Target, an ester cyclase from a Dehalococcoidia bacterium (possibly one domain of it): MTIAQTQQIFEAFRIASNERWSDPEAMVALYSDAGAAAAYGSRDAMRHAETAWRIAFPDWRRDFTRVVIGEDSFAVVSRIRATNTGPFGGRPATNREVDFEGAAFFRVSNGLIDESVVVGQEALAATLNDQLGLK

Starting minibinder: MARSFKEKLERLLEENPDNPPEAVYELADRVEMDGSVPPDKMAEARRAFARLVEALRRGDSPEDEIDALDELVDLDPSFDLSEIKEAARNR

Every structure here was predicted, and every binding outcome was inferred from those predictions without measurement.

## Variant 1: positions 30, 57 and 84

The binder received glutamate in place of Arg30, proline in place of Arg57 and leucine in place of Ile84. Arg30 (helix 2) had hydrogen-bonded to the backbone of target Gly89 and lain against target Arg91, despite their like charges. Arg57 (helix 3) had formed a salt bridge with target Asp44, and Ile84 (helix 5) had grazed Gly89.

The modelled interaction got much weaker. Glu30 rested on target Gly89 and Gly90, while the other new residues made no lasting contact. Binder Tyr25 lost its hydrogen bonds and binder Asp34 its salt bridge. Proline may have distorted helix 3, but no mutation could be singled out.

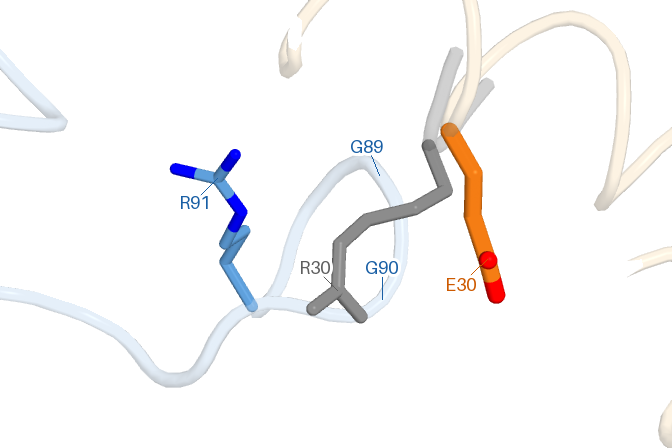
Glutamate in place of Arg30 near target Gly89, Gly90 and Arg91, with the old side chain gray, the new one orange and target residues blue. Throughout, dashed lines are the polar contacts of just the one model drawn; a bond that most other predictions lack is treated as absent in the text.

## Variant 2: positions 29, 54 and 87

This variant had tyrosine in place of Asp29, lysine in place of Glu54 and glycine in place of Ala87. Asp29 (helix 2) had hydrogen-bonded to target His48 and touched Phe88. Glu54 (helix 3) and Ala87 (helix 5) had only brushed target Ser42 and Gly90, respectively.

The calculation disfavored the combination. Tyr29 made extensive contact with target His48, Ala49, Ala52 and Phe88, but positions 54 and 87 lost touch, and binder Arg30 lost its hydrogen bond. The new contacts alone did not explain the result.

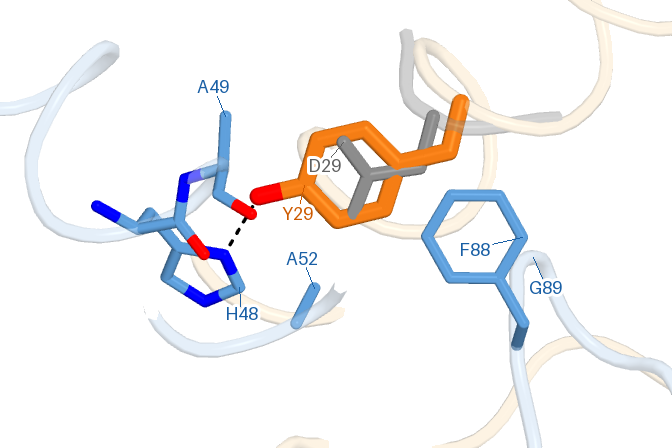
Tyrosine in place of Asp29, with target His48, Ala49, Ala52 and Phe88.

## Variant 3: position 30

Glutamine went in place of Arg30, which had lain along the target loop at Gly89 and Arg91.

The predicted interaction weakened. Gln30 touched only Gly89, the binder shifted, and its Pro39 left target Glu122. Removing a like charge apparently did not make up for the shorter reach along the loop.

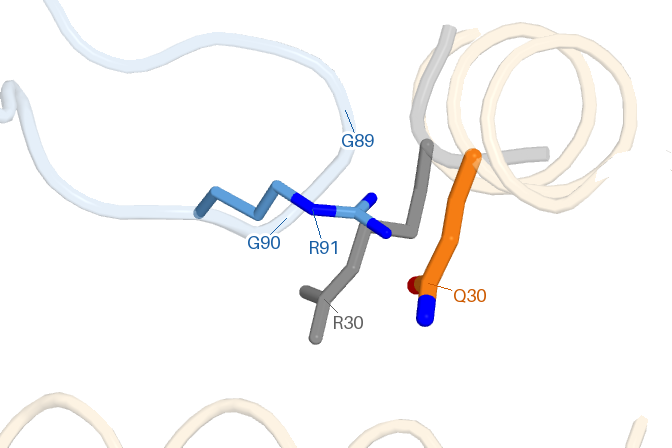
Glutamine in place of Arg30, beside target Gly89, Gly90 and Arg91.

## Variant 4: positions 34, 50 and 57

The mutations were serine in place of Asp34, leucine in place of Ala50 and glutamate in place of Arg57. Asp34, in the loop after helix 2, had paired with target Arg91, and Arg57 with target Asp44. Ala50 (helix 3) had sat against target Gly41.

This set was strongly disfavored by the calculation, which could not place the binder reliably. Leucine may have crowded Gly41, or glutamate repelled Asp44.

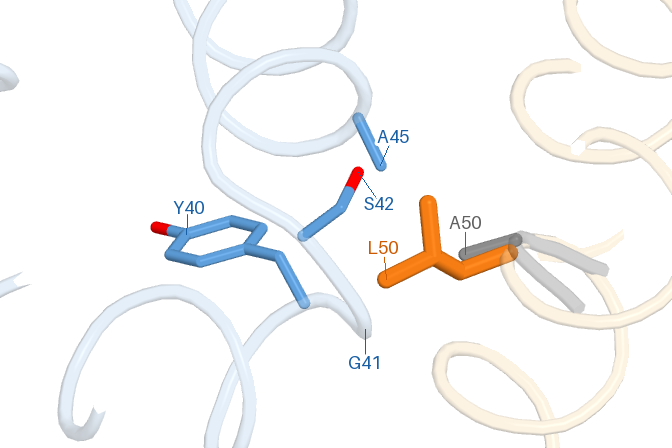
Leucine in place of Ala50, overlaid on the earlier complex near target Tyr40, Gly41, Ser42 and Ala45.

## Variant 5: position 25

Isoleucine was tried in place of Tyr25 (helix 2), which had covered target Asp44, Ala45 and His48 and hydrogen-bonded to Asp44 and the Ala45 backbone.

The modelled interaction became far weaker, with no dependable binding arrangement. The site probably needed tyrosine's broad ring, its hydroxyl or both.

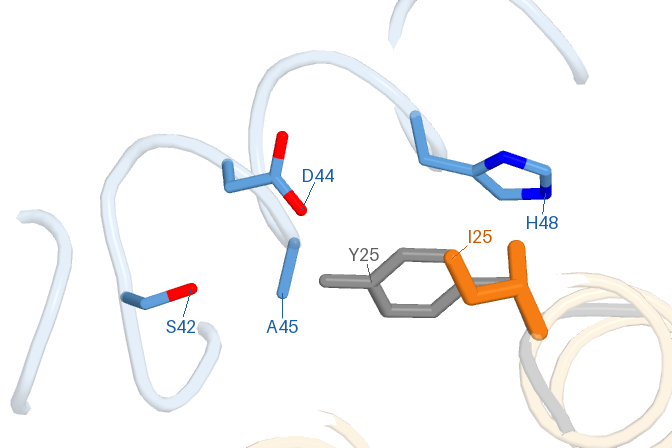
Isoleucine in place of Tyr25, overlaid on the earlier complex near target Asp44, Ala45 and His48.

## Variant 6: position 30

Phenylalanine stood in place of Arg30, the residue hydrogen-bonded to target Gly89 and lying against Arg91.

The computed interaction was essentially unchanged, and Arg30 stayed. Phe30 kept contact with both target residues, while binder Asp29 lost its hydrogen bond and binder Asp34 gained a salt bridge to target Lys135. Covering the loop through Arg91 seemed to matter more than hydrogen bonding to it.

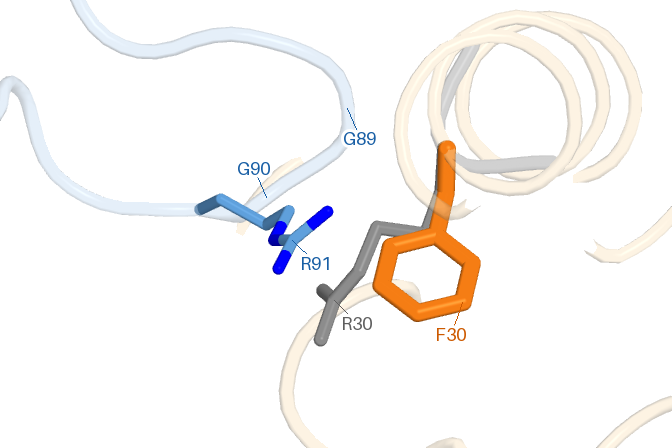
Phenylalanine in place of Arg30, beside target Gly89, Gly90 and Arg91.

## Variant 7: position 46

Helix 3 took tyrosine in place of Arg46, which had leaned on target Tyr40.

The predicted interaction weakened sharply, and the binder's position became uncertain. A rigid ring may have fitted poorly where a flexible, charged chain had lain.

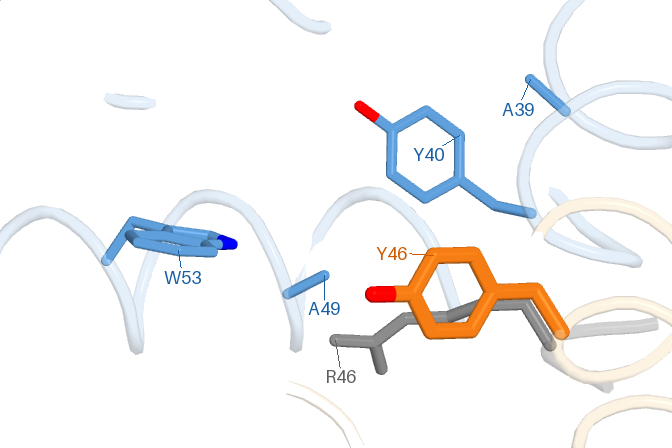
Tyrosine in place of Arg46, overlaid on the earlier complex near target Ala39, Tyr40, Ala49 and Trp53.

## Variant 8: positions 34, 50 and 84

Glycine went in place of both Asp34 and Ala50, and phenylalanine in place of Ile84. The old residues had, respectively, paired with target Arg91, rested on Gly41 and skimmed Gly89.

The calculation strongly disfavored this variant and settled on no clear complex. The glycines could have loosened the binder, though their effect was inseparable from that of Phe84.

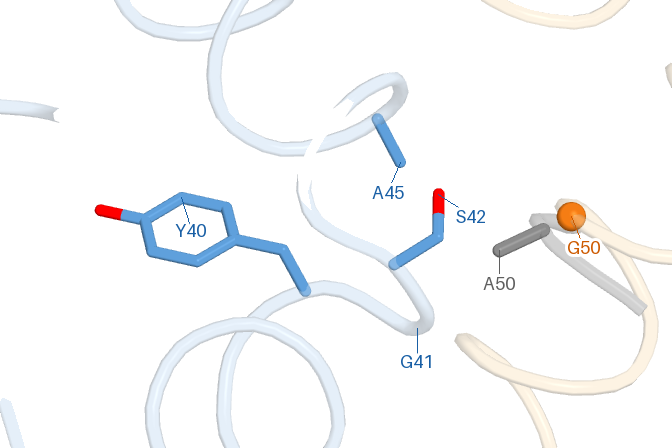
Glycine in place of Ala50, with target Tyr40, Gly41, Ser42 and Ala45.

## Variant 9: positions 25, 34 and 46

Here the binder had glutamate in place of Tyr25, leucine in place of Asp34 and phenylalanine in place of Arg46. These positions had contacted the target's Asp44 helix, Arg91 and Tyr40, respectively.

A much weaker modelled interaction followed, without a trustworthy placement. Losing the tyrosine may have been enough, as in variant 5, and glutamate also brought negative charge near Asp44.

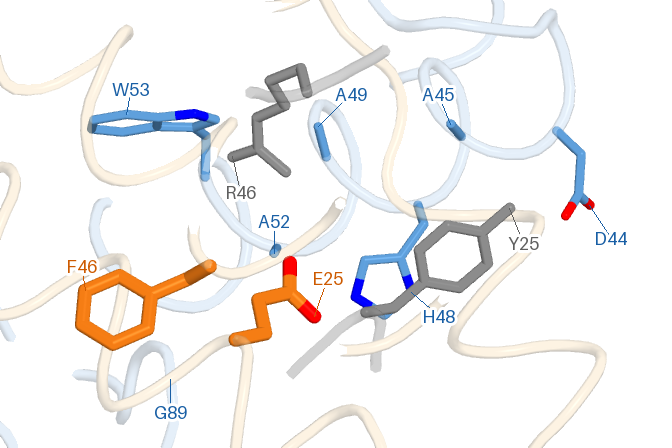
Glutamate in place of Tyr25 and phenylalanine in place of Arg46, overlaid on the earlier complex with target Asp44, Ala45, His48 and Trp53.

## Variant 10: position 47

Lysine went in place of Arg47 (helix 3), which had touched target Ala38 and Gly41 and hydrogen-bonded to the Ala38 backbone.

The predicted interaction held about level, so Arg47 was retained. Lys47 touched the same residues without the hydrogen bond, suggesting that a long, positive side chain sufficed.

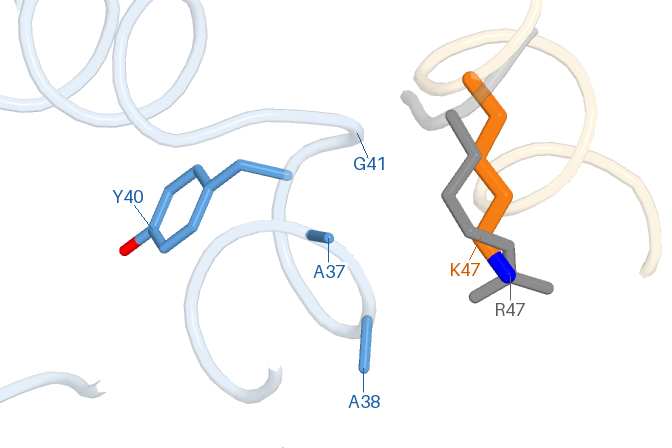
Lysine in place of Arg47, beside target Ala37, Ala38, Tyr40 and Gly41.

## Variant 11: positions 33, 50 and 83

This variant combined serine in place of Met33, methionine in place of Ala50 and methionine in place of Glu83. Met33 (helix 2) had nestled among target Trp53, Phe57, Phe88 and Leu128. Ala50 had met target Gly41, and Glu83 (helix 5) had grazed Gly90.

The modelled interaction was far weaker, and no reliable complex emerged. Serine probably left the hydrophobic pocket unfilled, although Met50 may also have contributed.

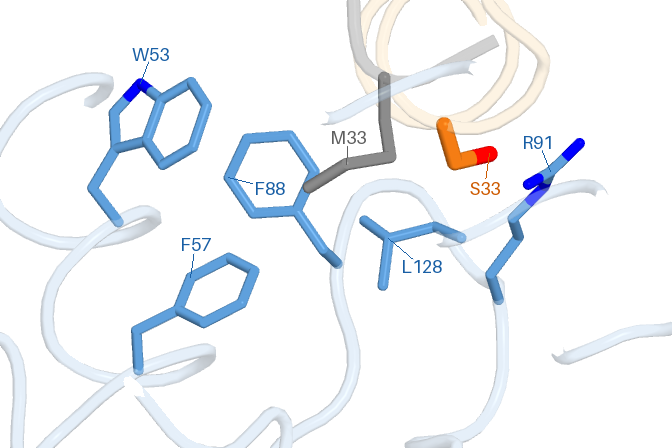
Serine in place of Met33, overlaid on the earlier complex among target Trp53, Phe57, Phe88 and Leu128.

## Variant 12: position 33

Histidine was put in place of Met33, the occupant of the target's hydrophobic pocket around Trp53.

The calculation disfavored it heavily. His33 kept target Trp53 and Phe88 and hydrogen-bonded to Gln121, but lost Phe57 and Leu128. Binder Asp29 also lost its contacts. A polar ring seemed ill-suited to these greasy surroundings.

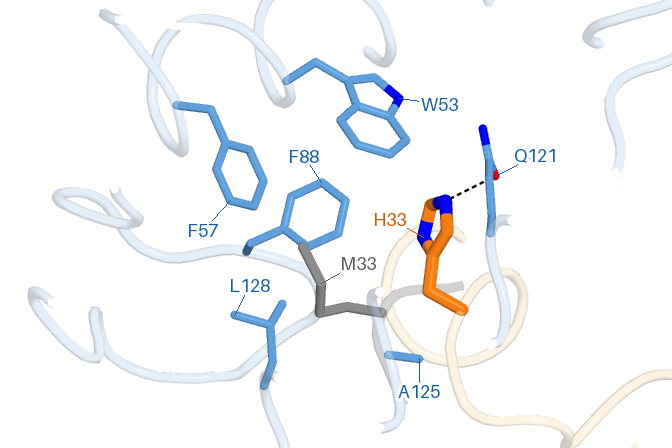
Histidine in place of Met33, with target Trp53, Phe57, Phe88, Gln121 and Leu128.

## Variant 13: position 33

Isoleucine was put in place of Met33, which had touched target Trp53, Phe57, Phe88 and Leu128.

The modelled interaction got stronger, and this became the working design. Ile33 traded Phe57 for target Leu124 and kept the other partners, while binder Asp29 lost its hydrogen bond to His48. A branched, less flexible hydrocarbon probably fitted the pocket more snugly.

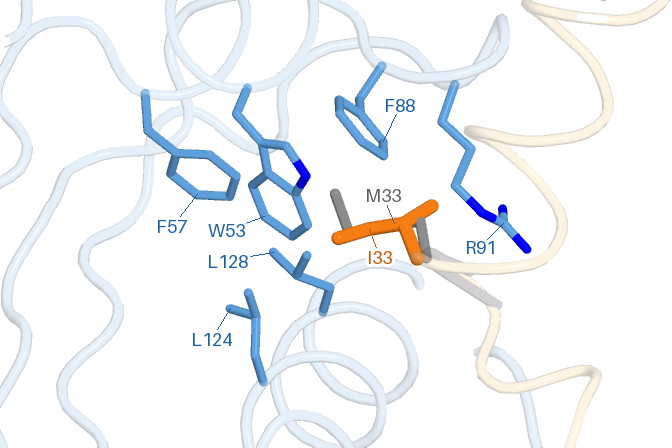
Isoleucine in place of Met33, with target Trp53, Phe57, Phe88, Leu124 and Leu128.

## Variant 14: positions 29, 34 and 91

The working design received phenylalanine in place of Asp29, lysine in place of Asp34 and threonine in place of its own terminal Arg91. Asp29 had touched target Phe88, Asp34 had paired with target Arg91, and the binder's Arg91 had rested on target His48.

The predicted interaction got much weaker, leaving the docking unresolved. Lys34 may have repelled target Arg91, but it was not tested alone.

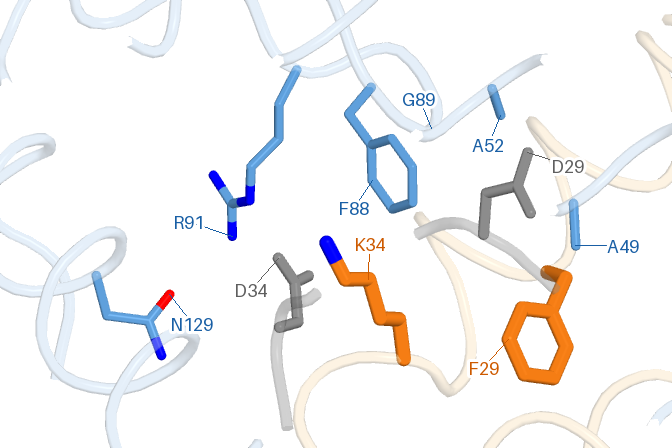
Lysine in place of Asp34 and phenylalanine in place of Asp29, overlaid on the earlier complex near target Phe88, Gly89, Arg91 and Asn129.

## Variant 15: position 46

The sole mutation was phenylalanine in place of Arg46, the neighbor of target Tyr40.

It was strongly disfavored by the calculation, with no credible placement. Together with variant 7, this suggested that the position suited arginine's flexibility or charge better than an aromatic ring.

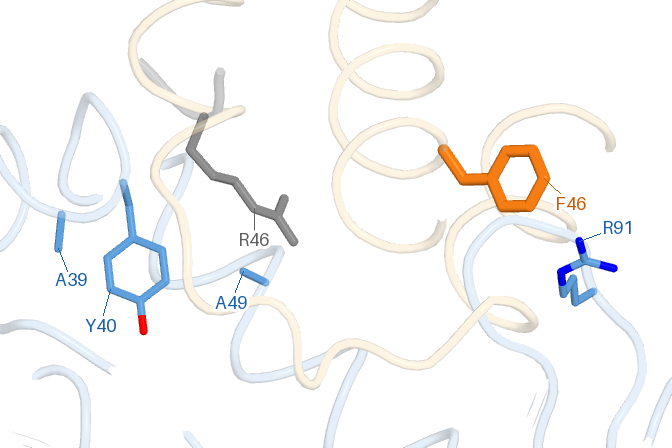
Phenylalanine in place of Arg46, overlaid on the earlier complex near target Ala39, Tyr40 and Ala49.

## Variant 16: position 57

Asparagine went in place of Arg57, the salt-bridge partner of target Asp44.

Little changed in the modelled interaction, and Arg57 remained. Asn57 made no persistent target contact, so the bridge appeared dispensable. Its loss alone was therefore unlikely to explain variants 1 and 4.

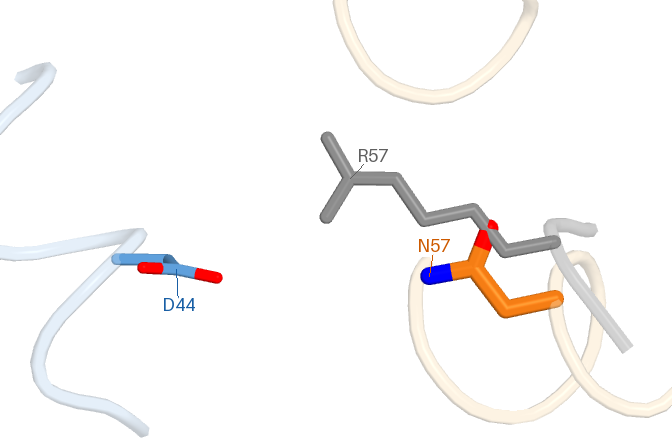
Asparagine in place of Arg57, with target Asp44.

## Variant 17: position 84

Glutamine was tried in place of Ile84, which had only skimmed target Gly89 and Gly90.

The computed interaction weakened greatly. Gln84 had no regular target partner, and binder Glu22 lost its hydrogen bond to target His48 as Asp29 regained one. These contacts hardly explained so large a change; isoleucine may have supported the binder's own fold.

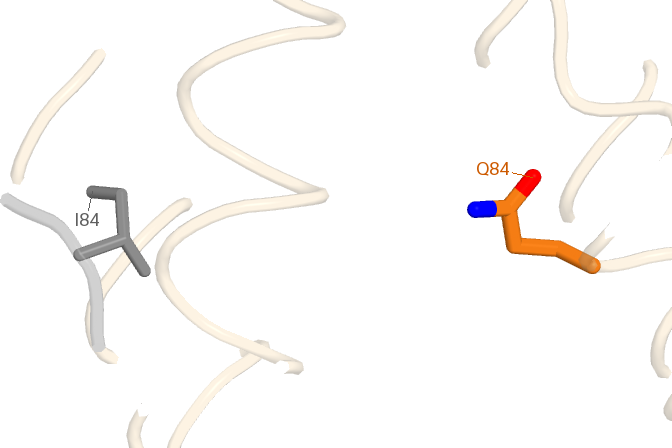
Glutamine in place of Ile84, with the old binder overlaid on the new arrangement and no target residue close enough to draw.

## Variant 18: positions 29, 32 and 35

The mutations were valine in place of Asp29, asparagine in place of Glu32 and tryptophan in place of Gly35. Asp29 had touched target Phe88. Glu32 (helix 2) had lain against target Trp53 and hydrogen-bonded to Gln121, and Gly35, in the following loop, had brushed Ala125.

The calculation strongly disfavored the set and left the binder's placement in doubt. Asparagine may have fallen short of Gln121, or tryptophan strained the loop.

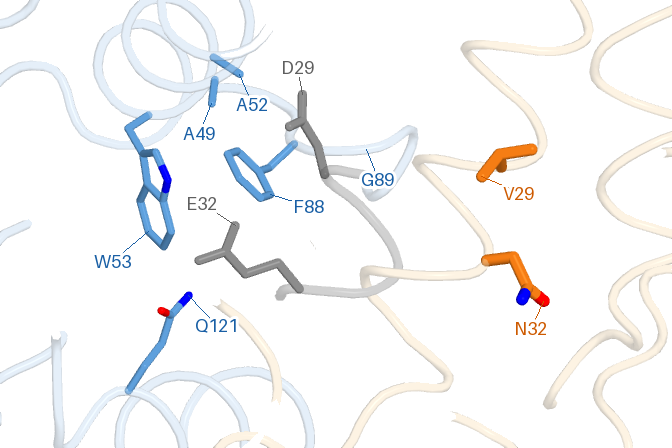
Asparagine in place of Glu32 and valine in place of Asp29, overlaid on the earlier complex near target Trp53, Phe88 and Gln121.

## Variant 19: positions 3, 72 and 77

The binder took methionine in place of Arg3 and glutamate in place of Pro77, both in loops, and isoleucine in place of Leu72 (helix 4). None of the old residues had made sustained target contact.

The calculation favored this variant, which became the working design. The new residues also stayed off the target, so contacts did not explain the gain. An effect on the binder's fold was possible, but no single mutation could be credited.

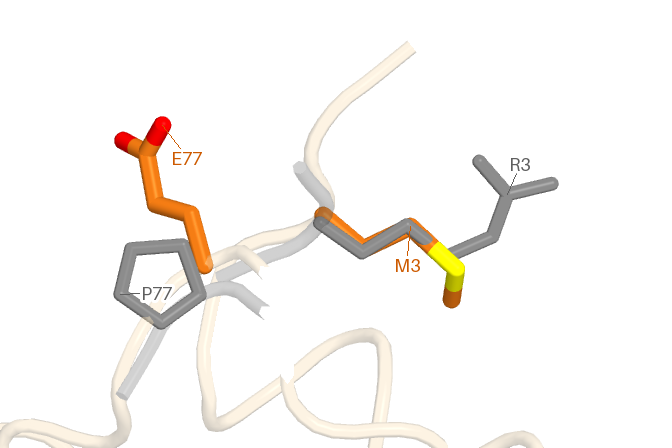
Methionine in place of Arg3 and glutamate in place of Pro77, with no target residue close enough to draw.

## The resulting design

Best design overall: MAMSFKEKLERLLEENPDNPPEAVYELADRVEIDGSVPPDKMAEARRAFARLVEALRRGDSPEDEIDALDEIVDLDESFDLSEIKEAARNR

It carried Met3, Ile33, Ile72 and Glu77. Its interface was confidently predicted, and its modelled interaction was much stronger than the starting design's.

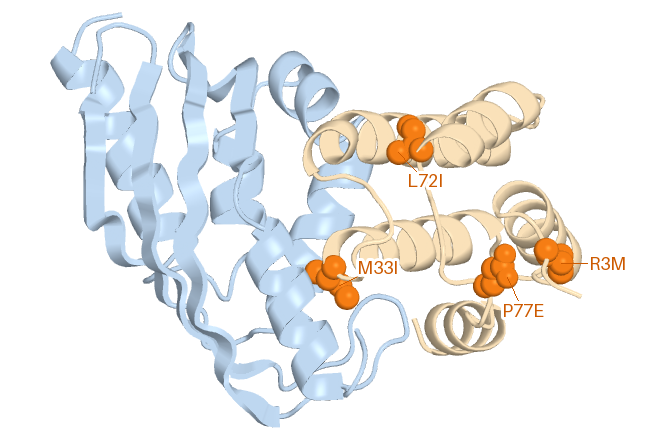
The final complex, with the target pale blue, the binder pale orange and side chains that differ from the start as orange spheres.

## What the predictions favored

Binder helices 2 and 3 carried the interface. The predictions favored a hydrophobic side chain at position 33, best of all isoleucine, against target Trp53, Phe88 and Leu128. They also favored Tyr25 on the target's Asp44–His48 stretch and Arg46 against its Tyr40. Position 30 accepted arginine or phenylalanine, both reaching target Arg91, and position 47 accepted arginine or lysine. The Arg57 salt bridge was optional.

Binder Asp29, Glu32, Asp34 and Ala50 were changed only in disfavored combinations, so keeping them was prudent but their individual roles remained unclear. In the final model, Asp34 hydrogen-bonded through its backbone to target Asn129 and no longer showed its salt bridge.

The predictions argued against polar residues at binder position 33, aromatic rings at 46, glutamine at 30 or 84, and removal of Tyr25. Residues with little or no target contact also mattered to the calculation, in both directions.